Designing a nanobody against a bacterial short-chain dehydrogenase

The target is a bacterial short-chain dehydrogenase: MEVNFFGVLNVTQAVLPQFRKQGSGHLIQVTSMGGVMVFPNLGGYHASKWAVEGLTESLVQEVSKFGIKVTLVEPGGYETDWAGASAVHAAPLPQYDFIRQDMMAMAERMPANFVGNPAATGPAILKLVDAPEPPLRLLLGVAPTLMIGDIYAKRLQTWKDWEHVTIAATGK

The starting binder is a nanobody: QVQLQESGGGLVQAGGSLRLSCAASGNIDNIFFMGWYRQAPGKEREFVAGIFRLGTIYADSVKGRFTISRDNAKNTVYLQMNSLKPEDTAVYYCAAMDYYRFPGYWGQGTQVTVSS

The predicted pose of the binder on its target:
Amino acid sequence: MEVNFFGVLNVTQAVLPQFRKQGSGHLIQVTSMGGVMVFPNLGGYHASKWAVEGLTESLVQEVSKFGIKVTLVEPGGYETDWAGASAVHAAPLPQYDFIRQDMMAMAERMPANFVGNPAATGPAILKLVDAPEPPLRLLLGVAPTLMIGDIYAKRLQTWKDWEHVTIAATGK
Amino acid sequence: QVQLQESGGGLVQAGGSLRLSCAASGNIDNIFFMGWYRQAPGKEREFVAGIFRLGTIYADSVKGRFTISRDNAKNTVYLQMNSLKPEDTAVYYCAAMDYYRFPGYWGQGTQVTVSS
């Protein structure tokens, strides 16, 4: 059942009527760390991944009353993510080549476990499927774990630092 | 506009220890990663150790012998190198990554030589 469950990850619309009828089910949407953070020169790829994150999170609010569980699985640094990102690059501008080359040089020299081993994803998905209360989001890999926390902490701190401006913009 | 200044390299006998330092200055507010790479003669530059806010990562060849640490007050990253071997001989480069910036930052390098 676990293996077949992953086979239906991208057929959400086909399975929702049955899940509602039975009052249970677990929708697992595979996205990417690129859906919650970004790298340069990949704007179209990131925009599409961020859209899936937003749509899926909205879906949670719509289906939770039917007992349907939803998880966004967010792998990081796996080689398959690069194939997807490369397919979105339609026309790289040469004046920005130095960015791509420099970022790749540093990242490519990191240890293999930083960029992720696809063989380790199966055990992680099994733990997710077996969880009685699965999370909405599950990061996979060392890279997203180490990077996402700092990025989002700075984002939250910025909102806090500018809170007086934000509240004043209410105009009352 | 980040500058990285390495220090602490030198000559040491096998089994000995050295501590490398990398002081960061300039516009460092968005630096999320600092670390060490090394390049032996005739070889490509390779990762040694890195530090993020939430953790550290090491190359397998140095695990248990090298320790990376950070002093946030001084904006300085340290690499404590123990049980040094001749194959650790290389130029050691400090590196830093900024989430919002292009390109990455490299120091000038410091030579570490481990004699038999």
């Amino acid at each position: 059942m676990e293996v077949n469950f992953f086979g239906v990850l991208n057929v959400t619309q086909a399975v929702l009527p049955q899940f509602r009828k039975q009052g249970s089910g677990h929708l697992i949407q595979v996205t990417s760390m690129g859906g919650v953070m970004v790298f340069p020169n990949l704007g179209g790829y990131h925009a599409s991944k961020w859209a899936v994150e937003g749509l899926t999170e909205s879906l949670v609010q719509e289906v939770s009353k039917f007992g349907i569980k939803v998880t966004l699985v967010e792998p990081g640094g796996y080689e398959t993510d690069w194939a997807g990102a490369s397919a979105v690059h339609a026309a790289p501008l040469p004046q920005y080549d130095f960015i791509r080359q420099d970022m790749m040089a540093m990242a490519e020299r990191m240890p293999a476990n930083f960029v992720g081993n696809p063989a380790a994803t199966g055990p992680a998905i099994l733990k997710l499927v077996d969880a009685p209360e699965p999370p909405l989001r599950l990061l996979l890999g060392v890279a997203p774990t180490l990077m996402i926390g700092d990025i989002y902490a700075k984002r939250l701190q910025t909102w806090k630092d500018w809170e007086h401006v934000t509240i004043a913009a209410t105009g009352k | 506009q980040v500058q990285l200044q390495e220090s602490g390299g030198g000559l040491v006998q096998a089994g000995g220890s050295l501590r490398l330092s990398c002081a960061a200055s300039g516009n460092i507010d968005n630096i999320f990663f600092m670390g060490w790479y090394r390049q032996a003669p005739g070889k490509e530059r390779e990762f040694v150790a890195g530090i993020f806010r939430l953790g550290t990562i090491y190359a397998d060849s140095v695990k248990g012998r090298f320790t990376i640490s950070r002093d946030n007050a001084k904006n300085t990253v340290y690499l404590q190198m123990n049980s040094l071997k001749p194959e650790d001989t290389a130029v050691y480069y400090c590196a830093a990554m900024d989430y919002y910036r292009f390109p990455g930052y490299w120091g000038q390098g410091t030579q570490v030589t481990v004699s038999s």

Numbering runs sequentially along each chain. The target site is mostly helical, with a hydrophobic surface that includes M106, M110, P111, F114, L146 and M147, alongside charged D102, R109, D150 and K154. All structures and binding effects here come from calculation, not experiment. Each variant is compared with the template, the best design so far.

What does F52W+Y99Q do? Predicted binding is weaker. In the template, CDR2 residue F52 rests against target F114 and L146, while Y99 in CDR3 contacts target M37, V38 and I151 and hydrogen-bonds to the V38 backbone. The variant cannot be placed reliably, so either the larger ring at 52 or the lost ring at 99 could be responsible.

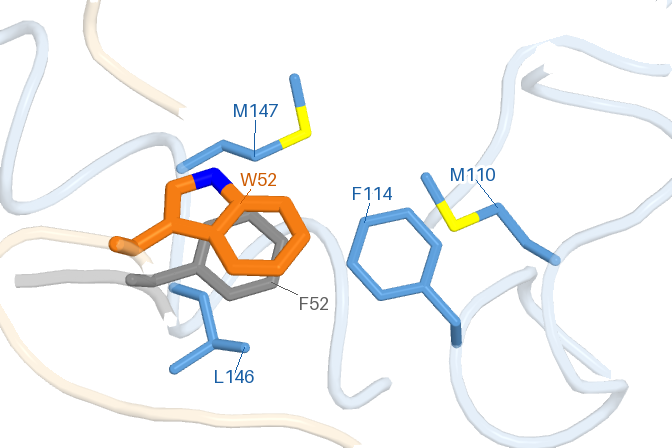
F52W is shown with target M110, F114, L146 and M147, with the old side chain gray, the new one orange and target residues blue. Dashes in these pictures mark polar contacts in a single prediction; some don't hold up in repeat predictions, and the text doesn't count them.

How does G55F fare? It scores below the template. G55 in CDR2 only grazes target L146, and the variant has no dependable binding geometry. A ring may not fit here, or the loop may need glycine's flexibility.

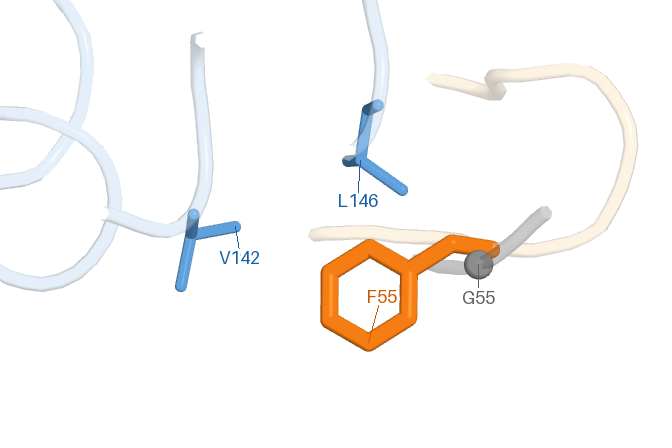
G55F is shown with target V142 and L146.

What happens with I57T? The calculation disfavors it. I57 in CDR2 lies against target P111 and F114. The new contacts are uncertain, but smaller, more polar threonine plausibly covers these nonpolar rings less well.

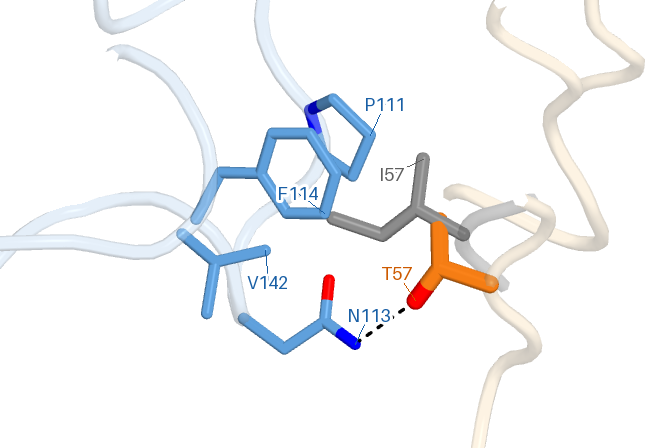
I57T is shown with target P111, N113, F114 and V142.

What follows from R53N+G104D? Predicted affinity decreases. R53 in CDR2 forms a salt bridge with target D150, and the backbone of G104 in CDR3 hydrogen-bonds to target D102. The variant, whose placement is unresolved, removes a positive charge near one aspartate and adds a negative charge near the other. Either change could be costly.

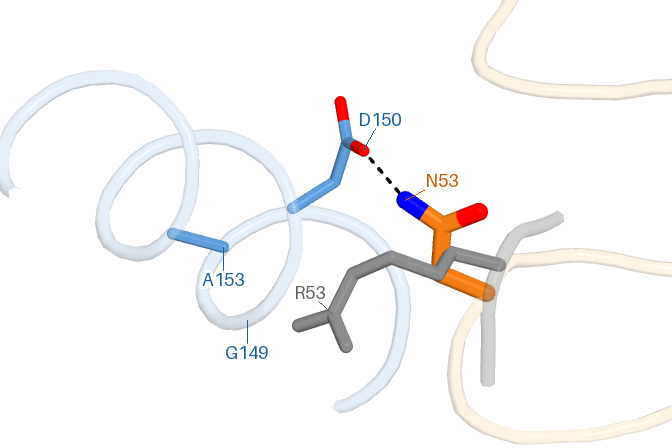
R53N is shown with target G149, D150 and A153.

How does F33V+F52Y compare? The modelled interface deteriorates. F33 in CDR1 covers target M110, and binder F52 meets target F114 and L146. Valine offers less surface, while tyrosine brings a hydroxyl to a greasy patch. Without a reliable structure or single substitutions, their effects cannot be separated.

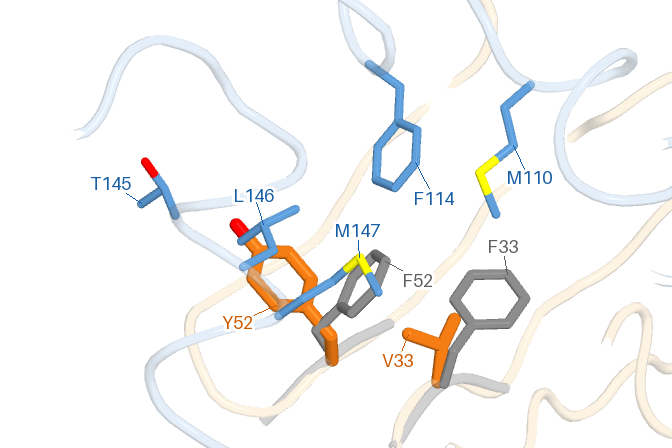
F33V+F52Y is laid onto the earlier design's pose, with target M110, F114, T145, L146 and M147.

What about M97L+Y100I in CDR3? This variant scores below the template and yields no trustworthy pose. In the template, M97 contacts target M106, whereas Y100 has no steady partner. Branched leucine might fit less well than flexible methionine, or replacing the tyrosine might alter the loop.

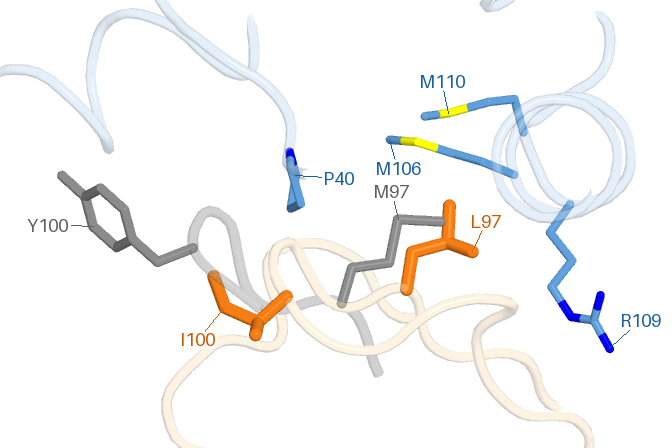
M97L+Y100I is shown with target P40, M106, R109 and M110.

What does R53K do? Predicted binding is stronger, and this variant becomes the template. Lysine still lies against target D150, but it loses the salt bridge and sits near the like charge of target K154, so its own contacts do not explain the gain. Elsewhere, binder L54 gains contact with target L146, and binder Y99 trades its contacts with target V38 for a hydrogen bond to D150 and packing against K154. The benefit may come from this rearrangement.

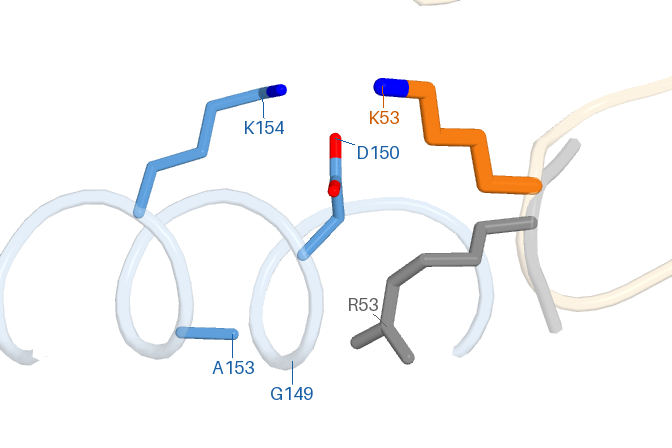
R53K is shown with target G149, D150, A153 and K154.

How does L54F fare next door? Predicted affinity decreases sharply. Binder L54 fits against target L146 and G149, and the variant cannot be positioned with confidence. A rigid ring may be too bulky this close to the helix.

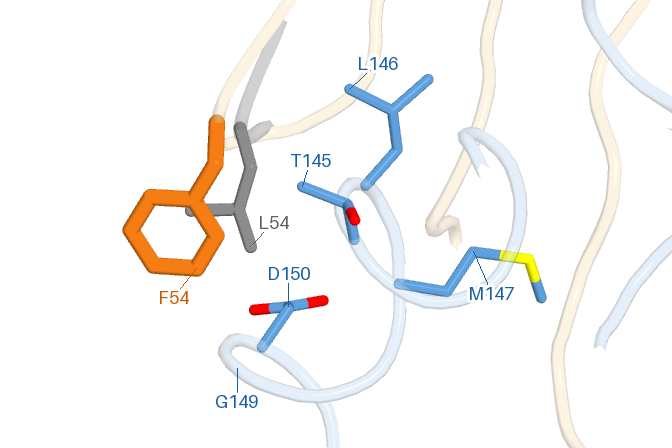
L54F is shown with target T145, L146, M147, G149 and D150.

What happens with G104F? It is strongly disfavored by the calculation. Binder G104 only brushes target D102 and M106 in this template, and no reliable arrangement emerges for phenylalanine. Sparse contact at a glycine need not mean that there is room for a large side chain.

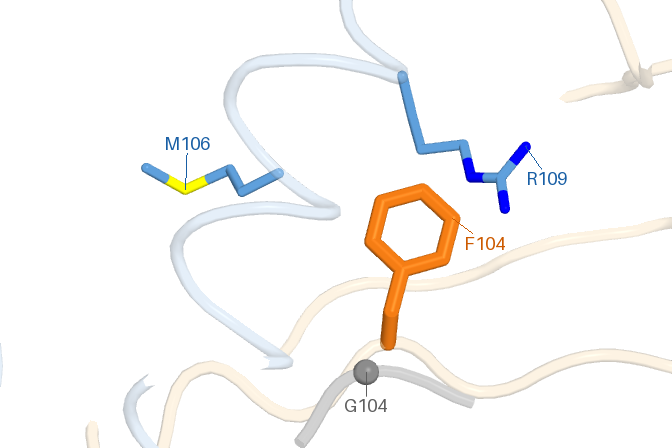
G104F is shown with target M106 and R109.

What is the effect of F52Q? Predicted binding is much weaker. Binder F52 now sits among target F114, L146 and M147. Glutamine's contacts are unresolved, but a polar amide is probably a poor replacement for a phenyl ring in this hydrophobic cluster.

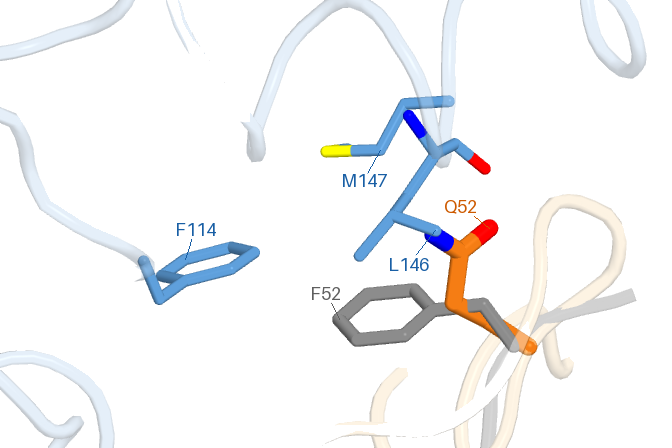
F52Q is laid onto the earlier design's pose, with target F114, L146 and M147.

What about F52N+K53R? The variant scores far below the template, with no dependable pose. It removes the ring facing target F114, L146 and M147 and restores arginine at the position facing target D150. The F52Q result suggests that losing the ring could suffice, though the reversal at 53 may contribute.

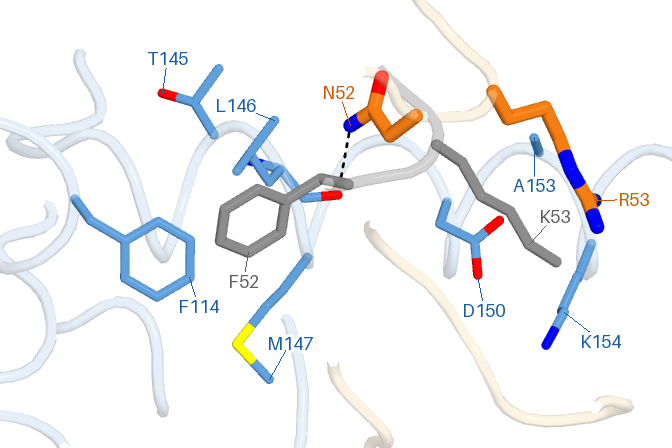
F52N+K53R is shown with target F114, T145, L146, M147, D150, A153 and K154.

How does G104S compare? The modelled interface deteriorates. Serine packs against target M106, which glycine only skims. Meanwhile, binder Y99 returns to target M37 and V38 and loses its bond to D150, binder L54 leaves target L146, and binder K53 is no longer near target K154. Even a small side chain at 104 seems to undo much of the rearrangement seen with R53K.

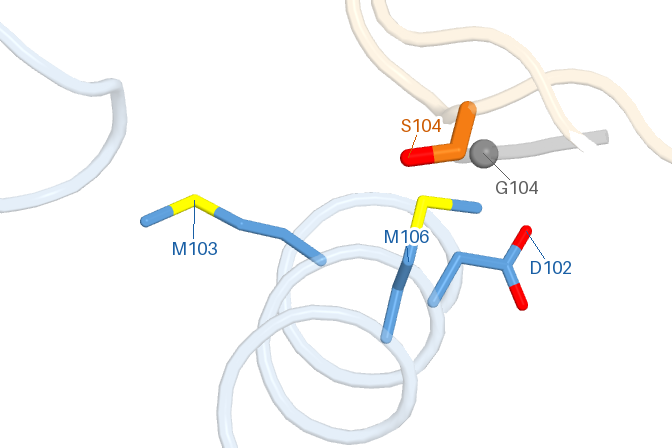
G104S is shown with target D102, M103 and M106.

What follows from Y99K? Predicted affinity decreases greatly. Binder Y99 hydrogen-bonds to target D150 and the M147 backbone and lies against I151 and K154. Lysine cannot be placed reliably. It might pair with the aspartate, but it lacks the ring and could repel target K154.

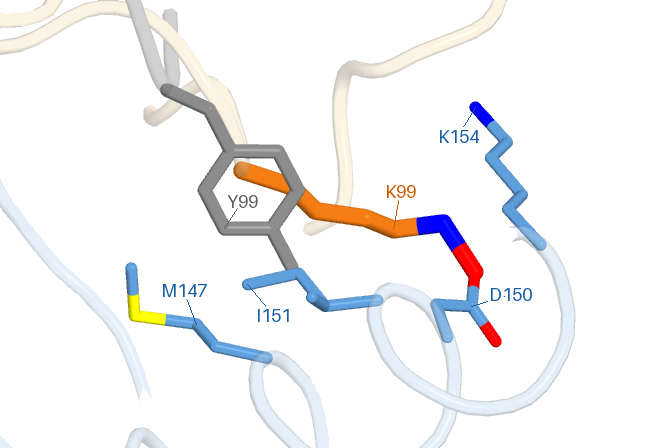
Y99K is shown with target M147, D150, I151 and K154.

What does P103M do in CDR3? The calculation favors it, and it joins R53K in the template. Proline contacts target D102, whereas methionine only grazes target I99 and M103. Binder F32 gains contacts with target M103 and D150, and the binder's K53 backbone hydrogen-bonds to D150. K53 also ceases to sit near target K154, although binder L54 loses target L146 and binder Y99 loses its bond to target D150. Removing proline's constraint may let the binder settle differently.

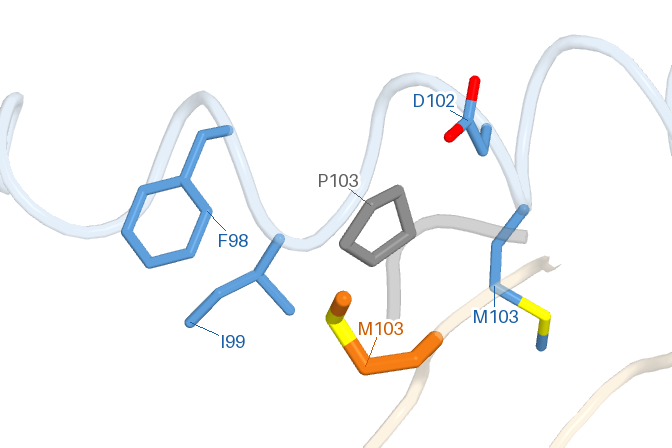
Binder P103M is shown with target F98, I99, D102 and M103.

How does F102A+Y105W fare in the same loop? The modelled interface improves, and both substitutions are carried forward. Binder F102 contacts target F39, P40, I99, R100 and M103, while alanine keeps only P40. At binder 105, either ring makes only glancing contact with target M106. Binder L54 regains target L146, binder D60 hydrogen-bonds to target N113, and binder Y99 reaches target M37, while target D150 loses its contacts with binder F32 and the K53 backbone. The gain may be indirect, and neither substitution can be credited alone.

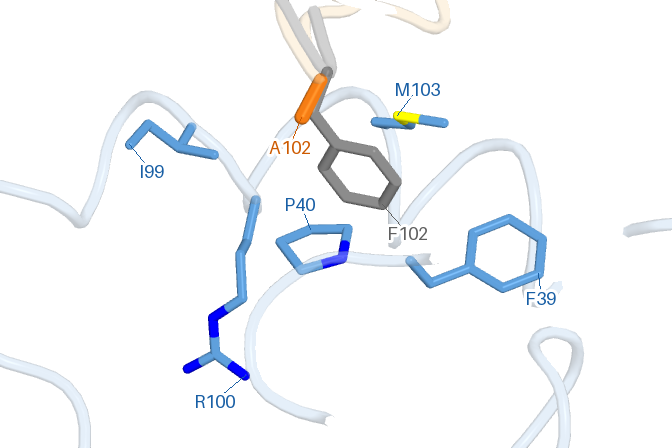
F102A is shown with target F39, P40, I99, R100 and M103.

What happens with K53R+I57T? Predicted binding is much weaker, even though arginine restores the salt bridge to target D150. Binder I57 contacts target N113 and F114, whereas threonine keeps only F114. Binder L54 also loses target L146, and the binder's Y58 backbone loses its hydrogen bond to target N113. The salt bridge apparently cannot offset these losses along CDR2.

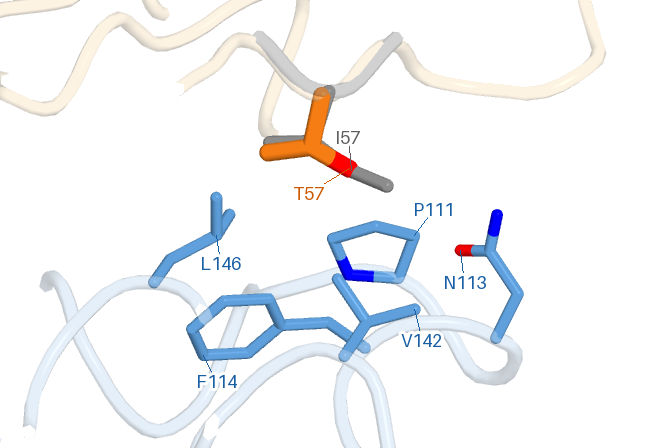
I57T is shown with target P111, N113, F114, V142 and L146.

What is the effect of Y58L? Predicted affinity is essentially unchanged, and the template keeps tyrosine. Either residue at this CDR2 position hydrogen-bonds to target N113 through its backbone, which probably explains the tolerance.

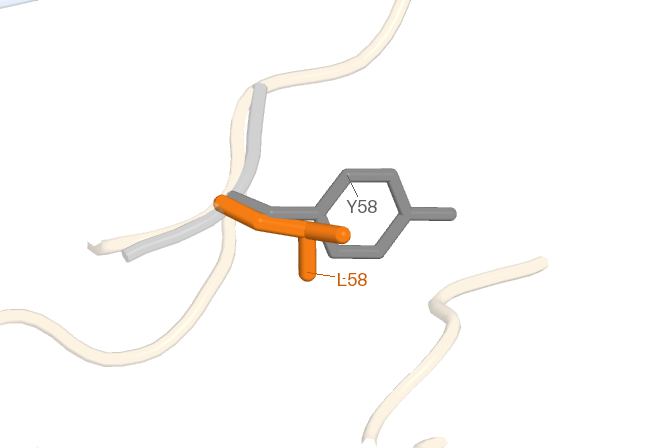
Y58L is shown with no target residue close enough to be drawn.

What does I57T alone do on this template? It scores below the template. Threonine again keeps target F114 but loses the packing against N113, consistent with a need for isoleucine's larger nonpolar surface. The drop is smaller than with K53R+I57T, suggesting that arginine adds a penalty in that pair.

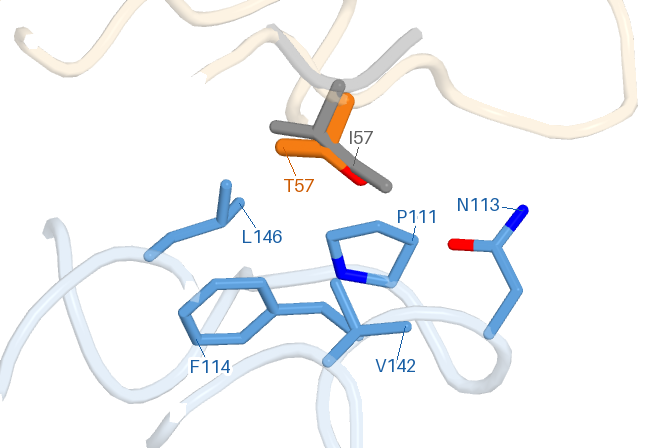
I57T is shown with target P111, N113, F114, V142 and L146.

The best design overall carries R53K+F102A+P103M+Y105W: QVQLQESGGGLVQAGGSLRLSCAASGNIDNIFFMGWYRQAPGKEREFVAGIFKLGTIYADSVKGRFTISRDNAKNTVYLQMNSLKPEDTAVYYCAAMDYYRAMGWWGQGTQVTVSS

It scores far above the starting nanobody, and its interface is predicted with moderate confidence.

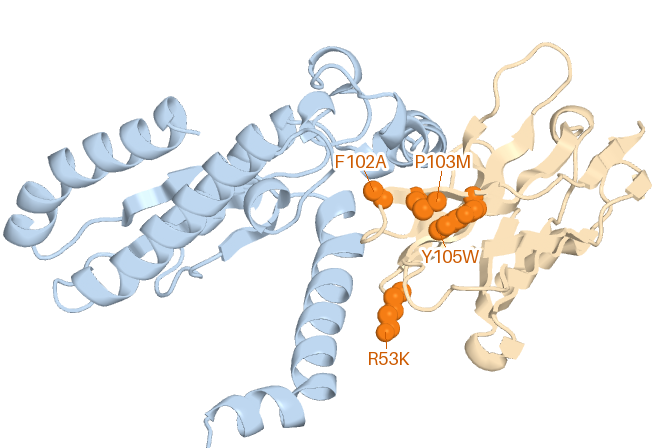
The final complex is shown with the target pale blue, the binder pale orange and side chains that differ from the start as orange spheres.

Against this target, the predictions favor closely fitted hydrophobic side chains in CDR2: phenylalanine at 52 against target F114, L146 and M147, leucine at 54 against target L146 and G149, and isoleucine at 57 against target N113 and F114. They prefer lysine to arginine at 53, despite the lost salt bridge, and accept tyrosine or leucine at 58.

In CDR3, they favor tyrosine at 99, which offers both a ring and a hydrogen bond, methionine over proline at 103, glycine at 104, and A102 together with W105. Binder F32, F33, Y37, F47, M97 and W106 cover the target's methionines in the model, though none is tested alone. The predictions argue against polar replacements at 52 and 57, lysine at 99, phenylalanine at 54, 55 or 104, and even a side chain as small as serine at 104.